The starting design is a 69-residue minibinder that rests mainly on one long helix, helix 1, against a cytochrome c from Actinomycetota, a member of a family of small heme proteins that carry electrons. Every structure and every binding outcome described here is a computer prediction, and none has been measured in an assay.

Target sequence: MACGADPDTGAHPGQRLAKDYGCAACHSSNGDVGLGPTWKGLYGSQIPLQDGTTVTVDRDFLVRSIKDPAADVAVDNKLPMPVNNVPDADVQTIVDYIITLK
Starting design: SVSDLSPDDFHVFEIEKQVFKQSFEQNGLTTEKQVKEYFKTDPEVKRLFLRFLRDFGVKDIRHFLELLQ

The two are predicted to dock like this:
């Protein structure tokens, strides 16, 4: 019996954490436009940063973006991402979820 | 209206409010005139802000600035 599992189809534990910590307020998982970039297709993409460099969105970039939102600011990001208090383990779980969104 | 939001909607409202609060702070925007002048230079931020006002029943720039107090 999977009593500890969320039976909602497509429910990744990182999805629930993203809602609970407020990430989903600004970041869609389906391509919809929000205050921050959609997570759909984000992992593995190349984005230009405001310092003139271009980076590939890898796991380290996603972890750093959550832990230090001011560190790397994309050219297309017109609004700041607020600081948060997401514990390290939950950051990893949220990033695991983001990586699944194609 | 803000006072009628569900707990989930209020959570979203507070986060989006914090985003615009930080944006206004980073750009030195403390008055309605400053905000309107800034919006002339950044139409995308203006569009997102007006959507935020509409989505949460905030009347205008002045009402938003009062909420930050």
């Amino acid at each position: 019996m999977a009593c500890g599992a969320d039976p909602d189809t497509g429910a990744h534990p990182g999805q629930r954490l993203a809602k609970d910590y407020g990430c989903a307020a600004c970041h869609s998982s389906n391509g919809d436009v929000g205050l921050g970039p959609t997570w759909k297709g984000l992992y593995g993409s190349q984005i230009p940063l405001q310092d003139g460099t271009t980076v590939t969105v890898d796991r380290d970039f996603l972890v750093r973006s959550i832990k230090d939102p001011a560190a790397d600011v994309a050219v297309d990001n017109k609004l700041p991402m607020p600081v948060n208090n997401v514990p390290d383990a939950d950051v990893q779980t949220i990033v695991d979820y983001i990586i699944t969104l194609k | 209206s803000v006072s009628d939001l569900s707990p989930d909607d209020f959570h979203v409202f507070e986060i989006e409010k914090q985003v615009f609060k930080q944006s206004f702070e980073q750009n030195g925007l403390t008055t309605e005139k400053q905000v309107k002048e800034y919006f002339k230079t950044d139409p995308e931020v203006k569009r997102l802000f007006l959507r935020f006002l509409r989505d949460f029943g905030v009347k205008d720039i002045r009402h938003f600035l009062e909420l930050l107090q």

In the modelled complex, helix 1 of the binder crosses three parts of the target. Near its beginning, Asp8 forms a salt bridge with the target's Lys19, while Val12 and Ile15 lie against Ala25, with Ile15 also touching Gly22. In the middle, Glu16, Val19 and Phe20 cover the target's Leu35, and Val19 and Phe20 reach Leu79 as well. Further along, Gln18 meets Pro82, and Gln22, Ser23 and Gln26 all sit on Pro80. Helix 3 of the binder adds a second, smaller patch: Val45 against Lys78 and Leu79, Leu48 against Leu35, and Arg51 hydrogen-bonding to the backbone of Val33. The target surface is therefore mostly nonpolar, built from leucines, prolines and an alanine, with lysines at its edges. This starting design is the first baseline, and each design below is compared with the baseline of its moment.

What happens if Ser23Thr is made, adding one methyl group late in helix 1 and keeping the hydroxyl?

Predicted binding is much weaker, so the baseline stays as it is. Ser23 rests on the target's Pro80, whereas Thr23 only grazes Pro80 and Leu79. Elsewhere, the binder's His11 gains a hydrogen bond to the backbone of Lys19 and a contact with Gly22, but Arg51 loses its hydrogen bond to the backbone of Val33. The likely reason is size: even a slightly bulkier side chain seems hard to fit here.

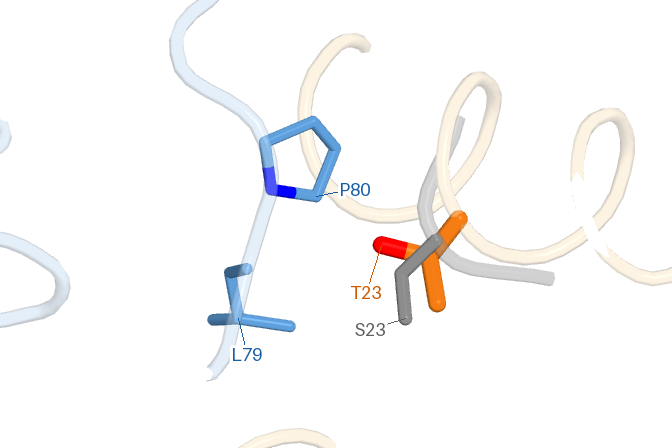
Close-up of Ser23Thr beside the target's Leu79 and Pro80, with the old side chain in gray, the new one in orange and the target's residues in blue. Each close-up shows one of several predicted models, with close polar atoms joined by dashes; the text counts only contacts that most of the models share.

Can a much larger side chain serve near the start of helix 1, as in Val12Trp?

It is expected to reduce affinity, and the replacement is not kept. Val12 lies against the target's Ala25. Trp12 touches both Ala24 and Ala25 and adds a hydrogen bond to the backbone of Ala25, so locally it gains contacts. The salt bridge between the binder's Asp8 and the target's Lys19 disappears, however. The lost attraction between opposite charges may outweigh what the big aromatic ring picks up.

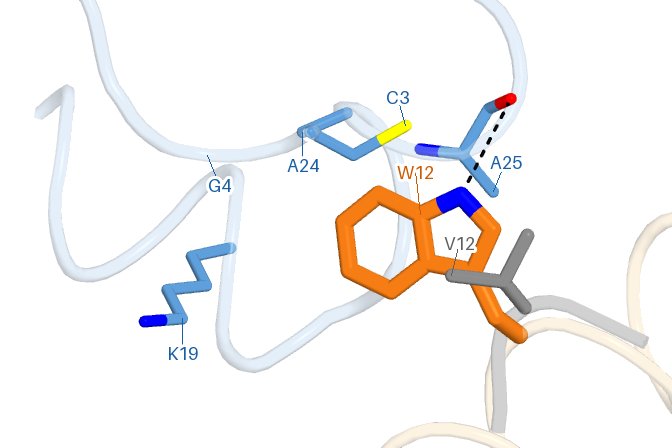
Close-up of Val12Trp with the target's Cys3, Gly4, Lys19, Ala24 and Ala25.

Two replacements come together in the next design: Glu16Asp, which shortens an acidic side chain in the middle of helix 1, and Arg51Leu, which swaps a positive charge on helix 3 for a nonpolar side chain. How does the pair fare?

Predicted binding is much weaker, and neither replacement is carried forward. In the baseline, Glu16 covers the target's Leu35 and Arg51 hydrogen-bonds to the backbone of Val33. With both changed, the model does not settle on a reliable placement of the binder, so there are no new contacts to read. Leucine cannot make the side-chain hydrogen bond that arginine makes, which may be part of the loss, but this design cannot divide the blame between the two.

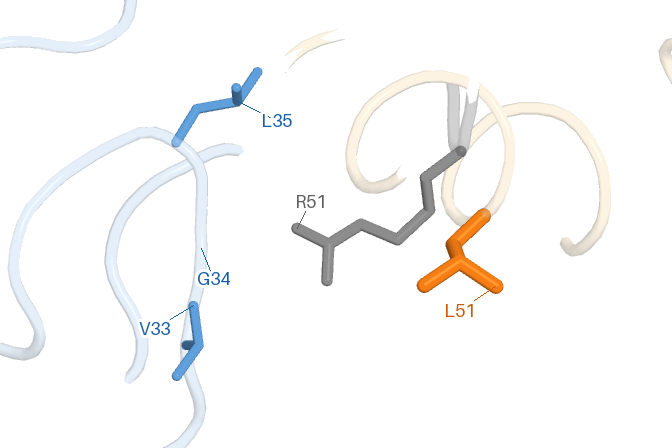
Close-up of Arg51Leu with the target's Val33, Gly34 and Leu35.

What does Gln22Met do, trading a polar side chain on helix 1 for a nonpolar one of similar length?

It is expected to enhance affinity, and Met22 becomes part of the baseline. Gln22 touches only the target's Pro80, while Met22 lies against both Pro80 and Pro82. The gain plausibly comes from polarity: a nonpolar side chain is better matched to a proline-rich surface than an amide is.

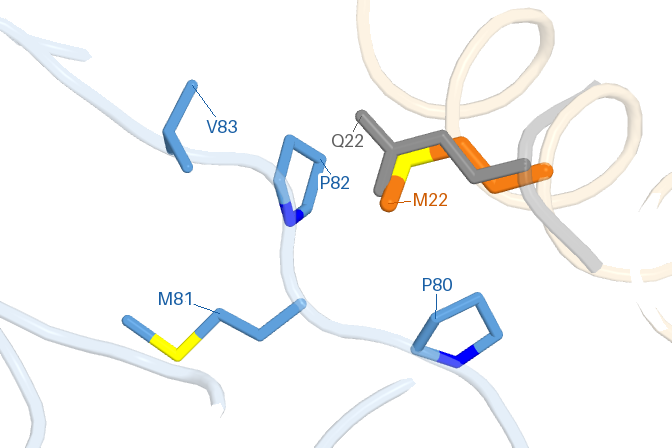
Close-up of Gln22Met with the target's Pro80, Met81, Pro82 and Val83.

With Met22 in place, can the central valine of helix 1 be trimmed by Val19Ala?

Predicted binding drops sharply, and Val19 stays. Val19 touches the target's Leu35, Leu79 and Pro82 at once; Ala19 keeps only Pro82. The binder's Met22 picks up a contact with Met81, but Arg51 loses its hydrogen bond to the backbone of Val33. Alanine is probably too small to cover the two leucines.

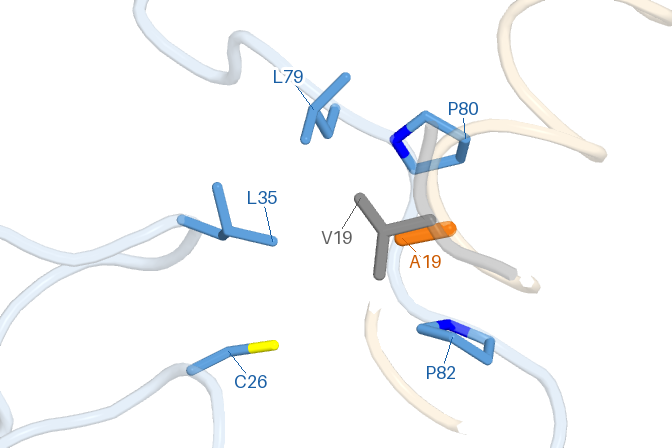
Close-up of Val19Ala with the target's Cys26, Leu35, Leu79, Pro80 and Pro82.

If one nonpolar side chain suits the prolines, do two more? This design makes Gln18Val and Ser23Val together, both on helix 1.

Predicted binding is weaker, and the baseline is unchanged. The two positions keep their own partners: Val18 still meets the target's Pro82, and Val23 still meets Pro80. The changes lie around them. The binder's Asp42 gains a salt bridge with Lys78 and Leu48 gains Leu79, while Val19 loses Leu35, Gln26 loses Pro80 and Arg51 loses its hydrogen bond to the backbone of Val33. The losses at established contacts may cost more than the gains return, though which replacement brings them about is not settled here.

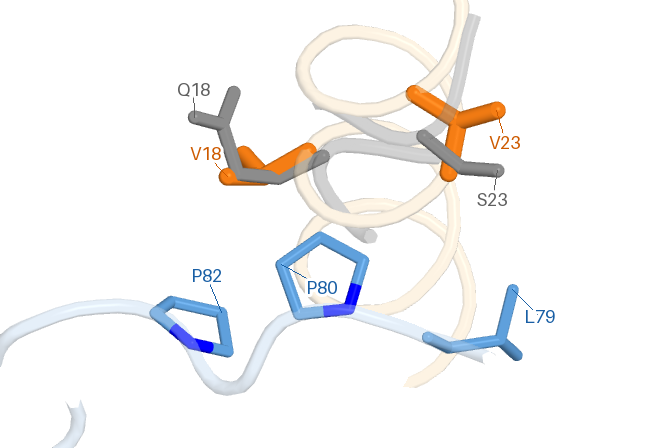
Close-up of Ser23Val and Gln18Val with the target's Leu79, Pro80 and Pro82.

What does Glu16Asp do on its own, with Arg51 left intact?

It is expected to reduce affinity, so Glu16 remains. Asp16 still lies against the target's Leu35, and the binder's Val45 gains a contact with Lys78, so the contact list shows no loss to account for the result. Aspartate carries the same charge on a shorter side chain, and that lost length is the most likely culprit. The earlier pair containing this replacement suffers a larger drop, which leaves room for a cost from Arg51Leu, although that pair was judged against a baseline without Met22.

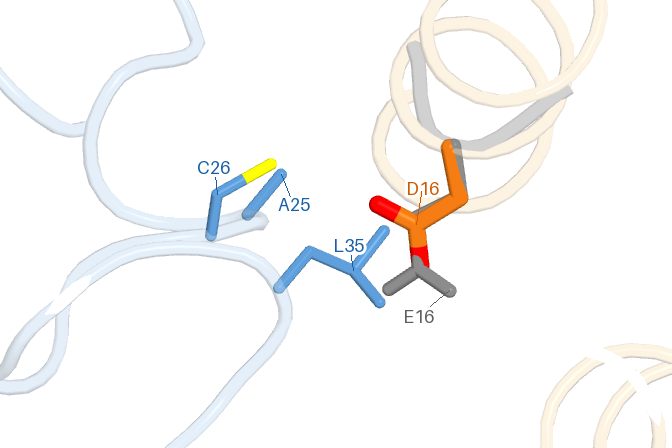
Close-up of Glu16Asp with the target's Ala25, Cys26 and Leu35.

And if the side chain at the same position is cut back further, by Glu16Ala?

Predicted binding is much weaker, and the replacement is dropped. Where Glu16 rests on the target's Leu35, Ala16 only grazes it. Val45 again gains Lys78, which evidently does not rescue the design. Alanine is small, and the simplest inference is that it leaves Leu35 poorly covered.

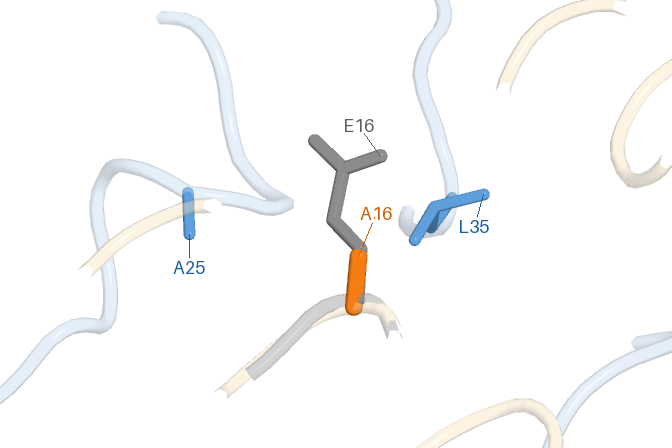
Close-up of Glu16Ala with the target's Ala25 and Leu35.

How much rests on the aromatic ring in the middle of helix 1? Phe20Ser replaces it with a small polar side chain.

The expected loss of affinity is large, and Phe20 is retained. In the baseline, Phe20 lies against the target's Leu35 and Leu79. With Ser20, the model finds no placement it can trust, so the new contacts cannot be described. Serine is both smaller and more polar than phenylalanine, a poor substitute between two leucines, and that probably explains the loss.

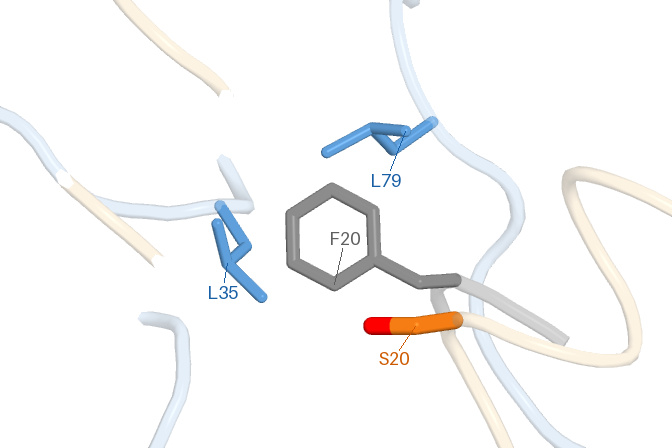
Close-up of Phe20Ser, with the variant laid onto the earlier design's pose, beside the target's Leu35 and Leu79.

Does the same kind of change matter on helix 3, where Val45Ser puts a hydroxyl in place of a small nonpolar side chain?

Predicted binding is again much weaker, and Val45 stays. Val45 lies against the target's Leu79, a contact that Ser45 loses, keeping no more than a light touch on Leu35. Serine is slightly smaller than valine and considerably more polar, so it is likely to be a weak partner for a leucine.

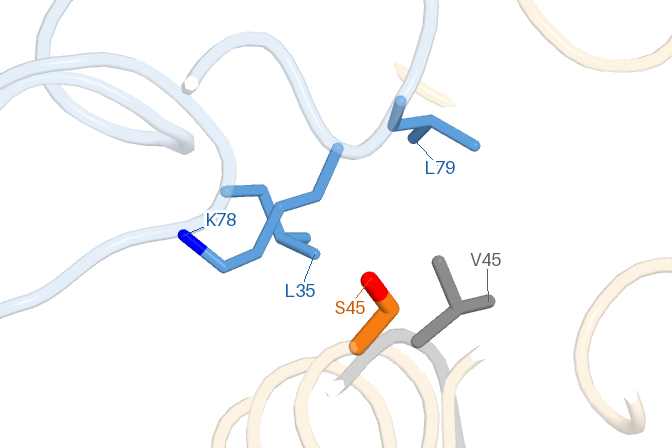
Close-up of Val45Ser with the target's Leu35, Lys78 and Leu79.

Position 19 has been tried with a smaller side chain. What about a larger one, Val19Leu?

This too is expected to reduce affinity greatly, and the baseline keeps Val19. The valine's contacts with the target's Leu35, Leu79 and Pro82 have no readable counterpart, because the model gives no dependable pose for the leucine variant. Leucine is just as nonpolar as valine, so size is the likelier problem. Taken with the alanine result, this suggests a site that accepts valine and little else close to it.

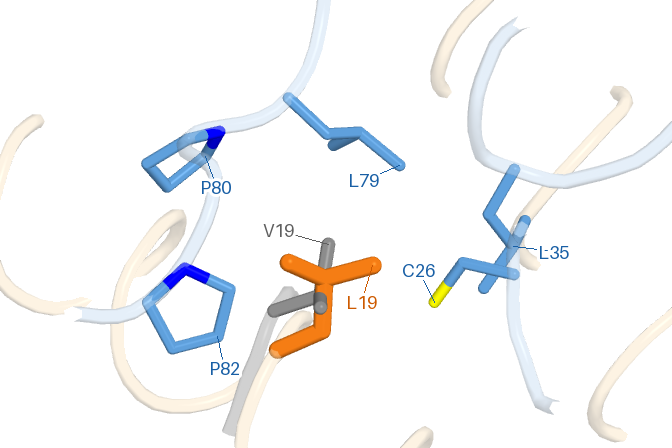
Close-up of Val19Leu with the target's Cys26, Leu35, Leu79, Pro80 and Pro82.

Now that Met22 is its neighbor, does Ser23Thr fare differently from before?

Predicted binding is weaker, though the drop is smaller than the one seen against the starting design. Ser23 is kept. Thr23 now lies against the target's Leu79 in place of Pro80, and the binder's Leu48 gains Leu79 too. As before, Arg51 loses its hydrogen bond to the backbone of Val33. The extra bulk of threonine remains the plausible cause, since it accompanies the same loss in both settings.

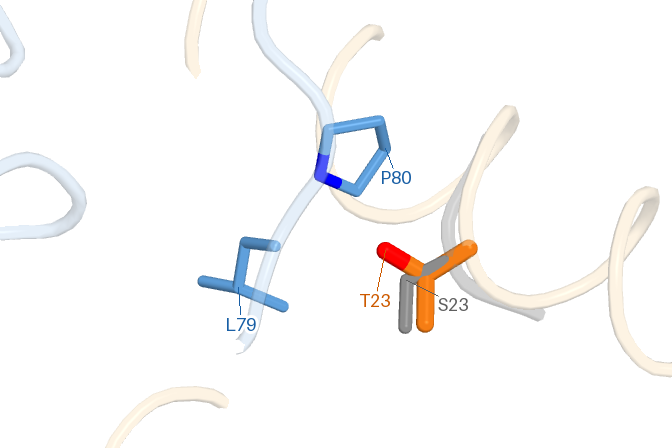
Close-up of Ser23Thr with the target's Leu79 and Pro80.

What if valine is placed at 23 without any change at 18, but with Glu37Asp on helix 2? This design combines Ser23Val and Glu37Asp.

Predicted binding is much weaker, and neither replacement is adopted. Val23 holds on to the target's Pro80, and residue 37 has no lasting contact with the target before or after. Leu48 gains Leu79, while Gln26 loses Pro80 and Arg51 loses its hydrogen bond to the backbone of Val33. The same two losses appear in the earlier design with Val23, which makes that valine a reasonable suspect, but Glu37Asp is not tested alone and cannot be cleared.

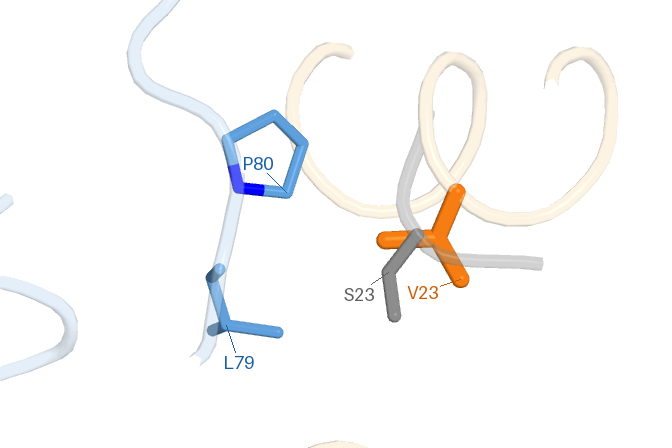
Close-up of Ser23Val with the target's Leu79 and Pro80.

Position 16 has been tried shorter and smaller. What if its length is kept and only the charge removed, by Glu16Gln?

It is expected to enhance affinity, and Gln16 joins Met22 in the baseline. Gln16 still covers the target's Leu35 and adds a hydrogen bond to the backbone of Ala25, while Val45 gains Lys78. Because that last gain also appears with Asp16 and Ala16, it is unlikely to be the deciding factor. A neutral side chain as long as the original, able to hydrogen-bond while covering Leu35, appears to suit the spot.

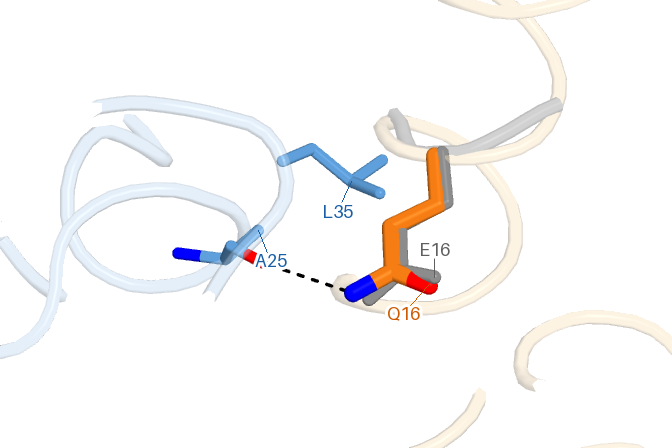
Close-up of Glu16Gln with the target's Ala25 and Leu35.

Can a similar amide help nearer the start of helix 1, through His11Gln?

Predicted binding is about the same, so the baseline keeps His11. The histidine only skims the target's Lys19, Asp20, Tyr21 and Gly22, whereas Gln11 hydrogen-bonds to the backbone of Lys19 and Asp20. On paper that is an improvement, and the contacts do not explain why it brings no predicted benefit.

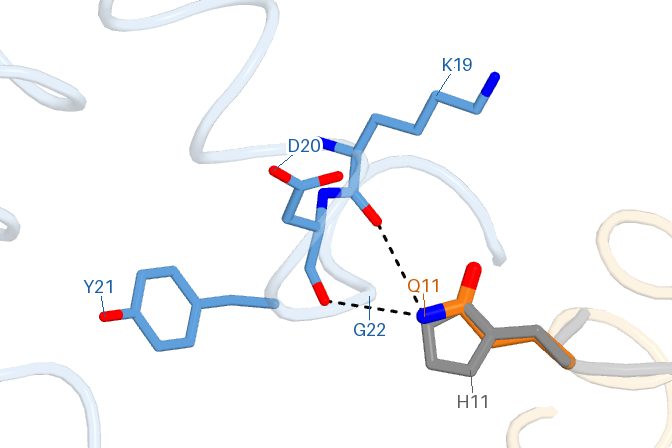
Close-up of His11Gln with the target's Lys19, Asp20, Tyr21 and Gly22.

Is the acidic side chain beside Val45 on helix 3 needed? Glu44Pro removes it, along with its charge.

Affinity is expected to stay roughly level, and Glu44 is left in place. Glu44 touches the target's Lys78 only lightly, and Pro44 has no lasting contact at all. Despite the opposite charges, so slight a contact probably contributes little.

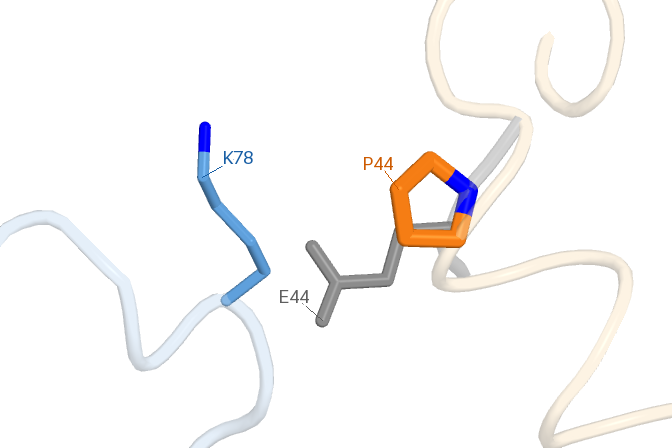
Close-up of Glu44Pro with the target's Lys78.

Can changes away from the interface matter? This design pairs Arg62Lys, on helix 4, with Leu68Pro, in the loop at the chain's end.

Predicted binding is stronger, and both replacements enter the baseline. Neither position has lasting contact with the target, before or after, so the contacts offer no explanation. Arg62Lys preserves the positive charge, and Leu68Pro changes a residue next to the last. Since the two were not separated, the credit cannot be assigned to either.

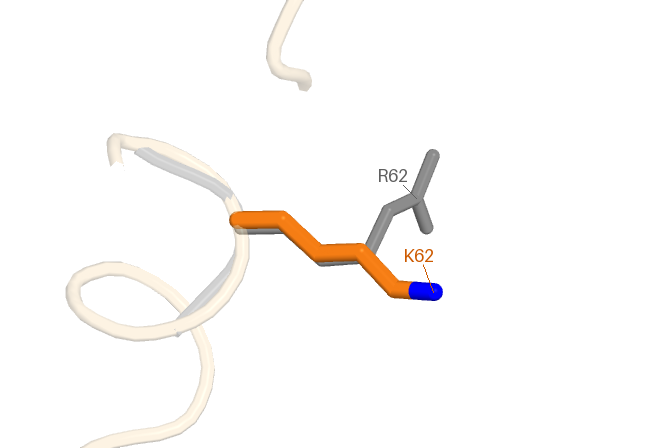
Close-up of Arg62Lys, with no target residue close enough to be drawn.

The best design overall is this last baseline, which carries Gln22Met, Glu16Gln, Arg62Lys and Leu68Pro, and its predicted binding is far stronger than that of the starting design.

Final design: SVSDLSPDDFHVFEIQKQVFKMSFEQNGLTTEKQVKEYFKTDPEVKRLFLRFLRDFGVKDIKHFLELPQ

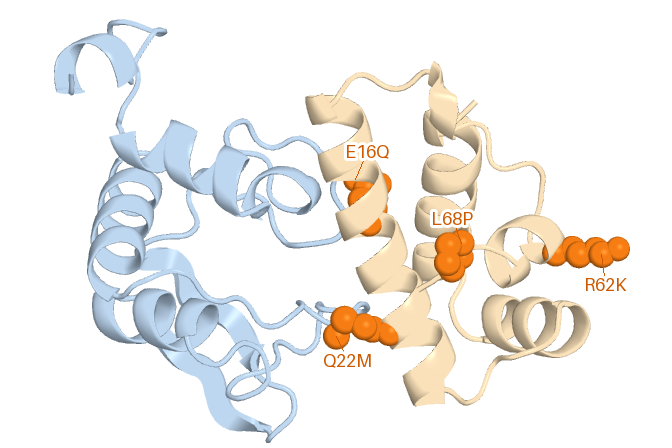
The whole final complex, with the target in pale blue, the binder in pale orange and the side chains that differ from the starting design as orange spheres.

What does this target want from a binder? The predictions favor a helix that lays nonpolar side chains of well-chosen size across the target's Leu35, Leu79 and the prolines at 80 and 82. Position 19 is the strictest: valine is favored, and both alanine and leucine are expected to cost a great deal. Position 20 calls for a large aromatic side chain, and position 45 for a nonpolar one; serine is strongly disfavored at both. At position 22, methionine is preferred to glutamine, in keeping with the prolines it meets.

Not every position near the prolines wants more bulk. Serine is favored at 23, where threonine is predicted to be worse in two settings, and valine appears only in designs that lose ground alongside a second replacement. At position 16, the predictions favor a long, neutral, polar side chain that covers Leu35 and hydrogen-bonds to the backbone of Ala25: glutamine ranks above glutamate, while aspartate and alanine fall below it.

At the edges, it seems prudent to keep Asp8 facing Lys19, since that salt bridge is missing in the weaker Trp12 design, and to keep Arg51, whose hydrogen bond to the backbone of Val33 is absent from several weaker designs. Neither point is proven, because Asp8 was never replaced and Arg51 was replaced only together with Glu16. Light contacts at positions 11 and 44 appear to matter little. The gain from positions 62 and 68 is a reminder that a predicted improvement can arise away from the interface, without the contacts showing why.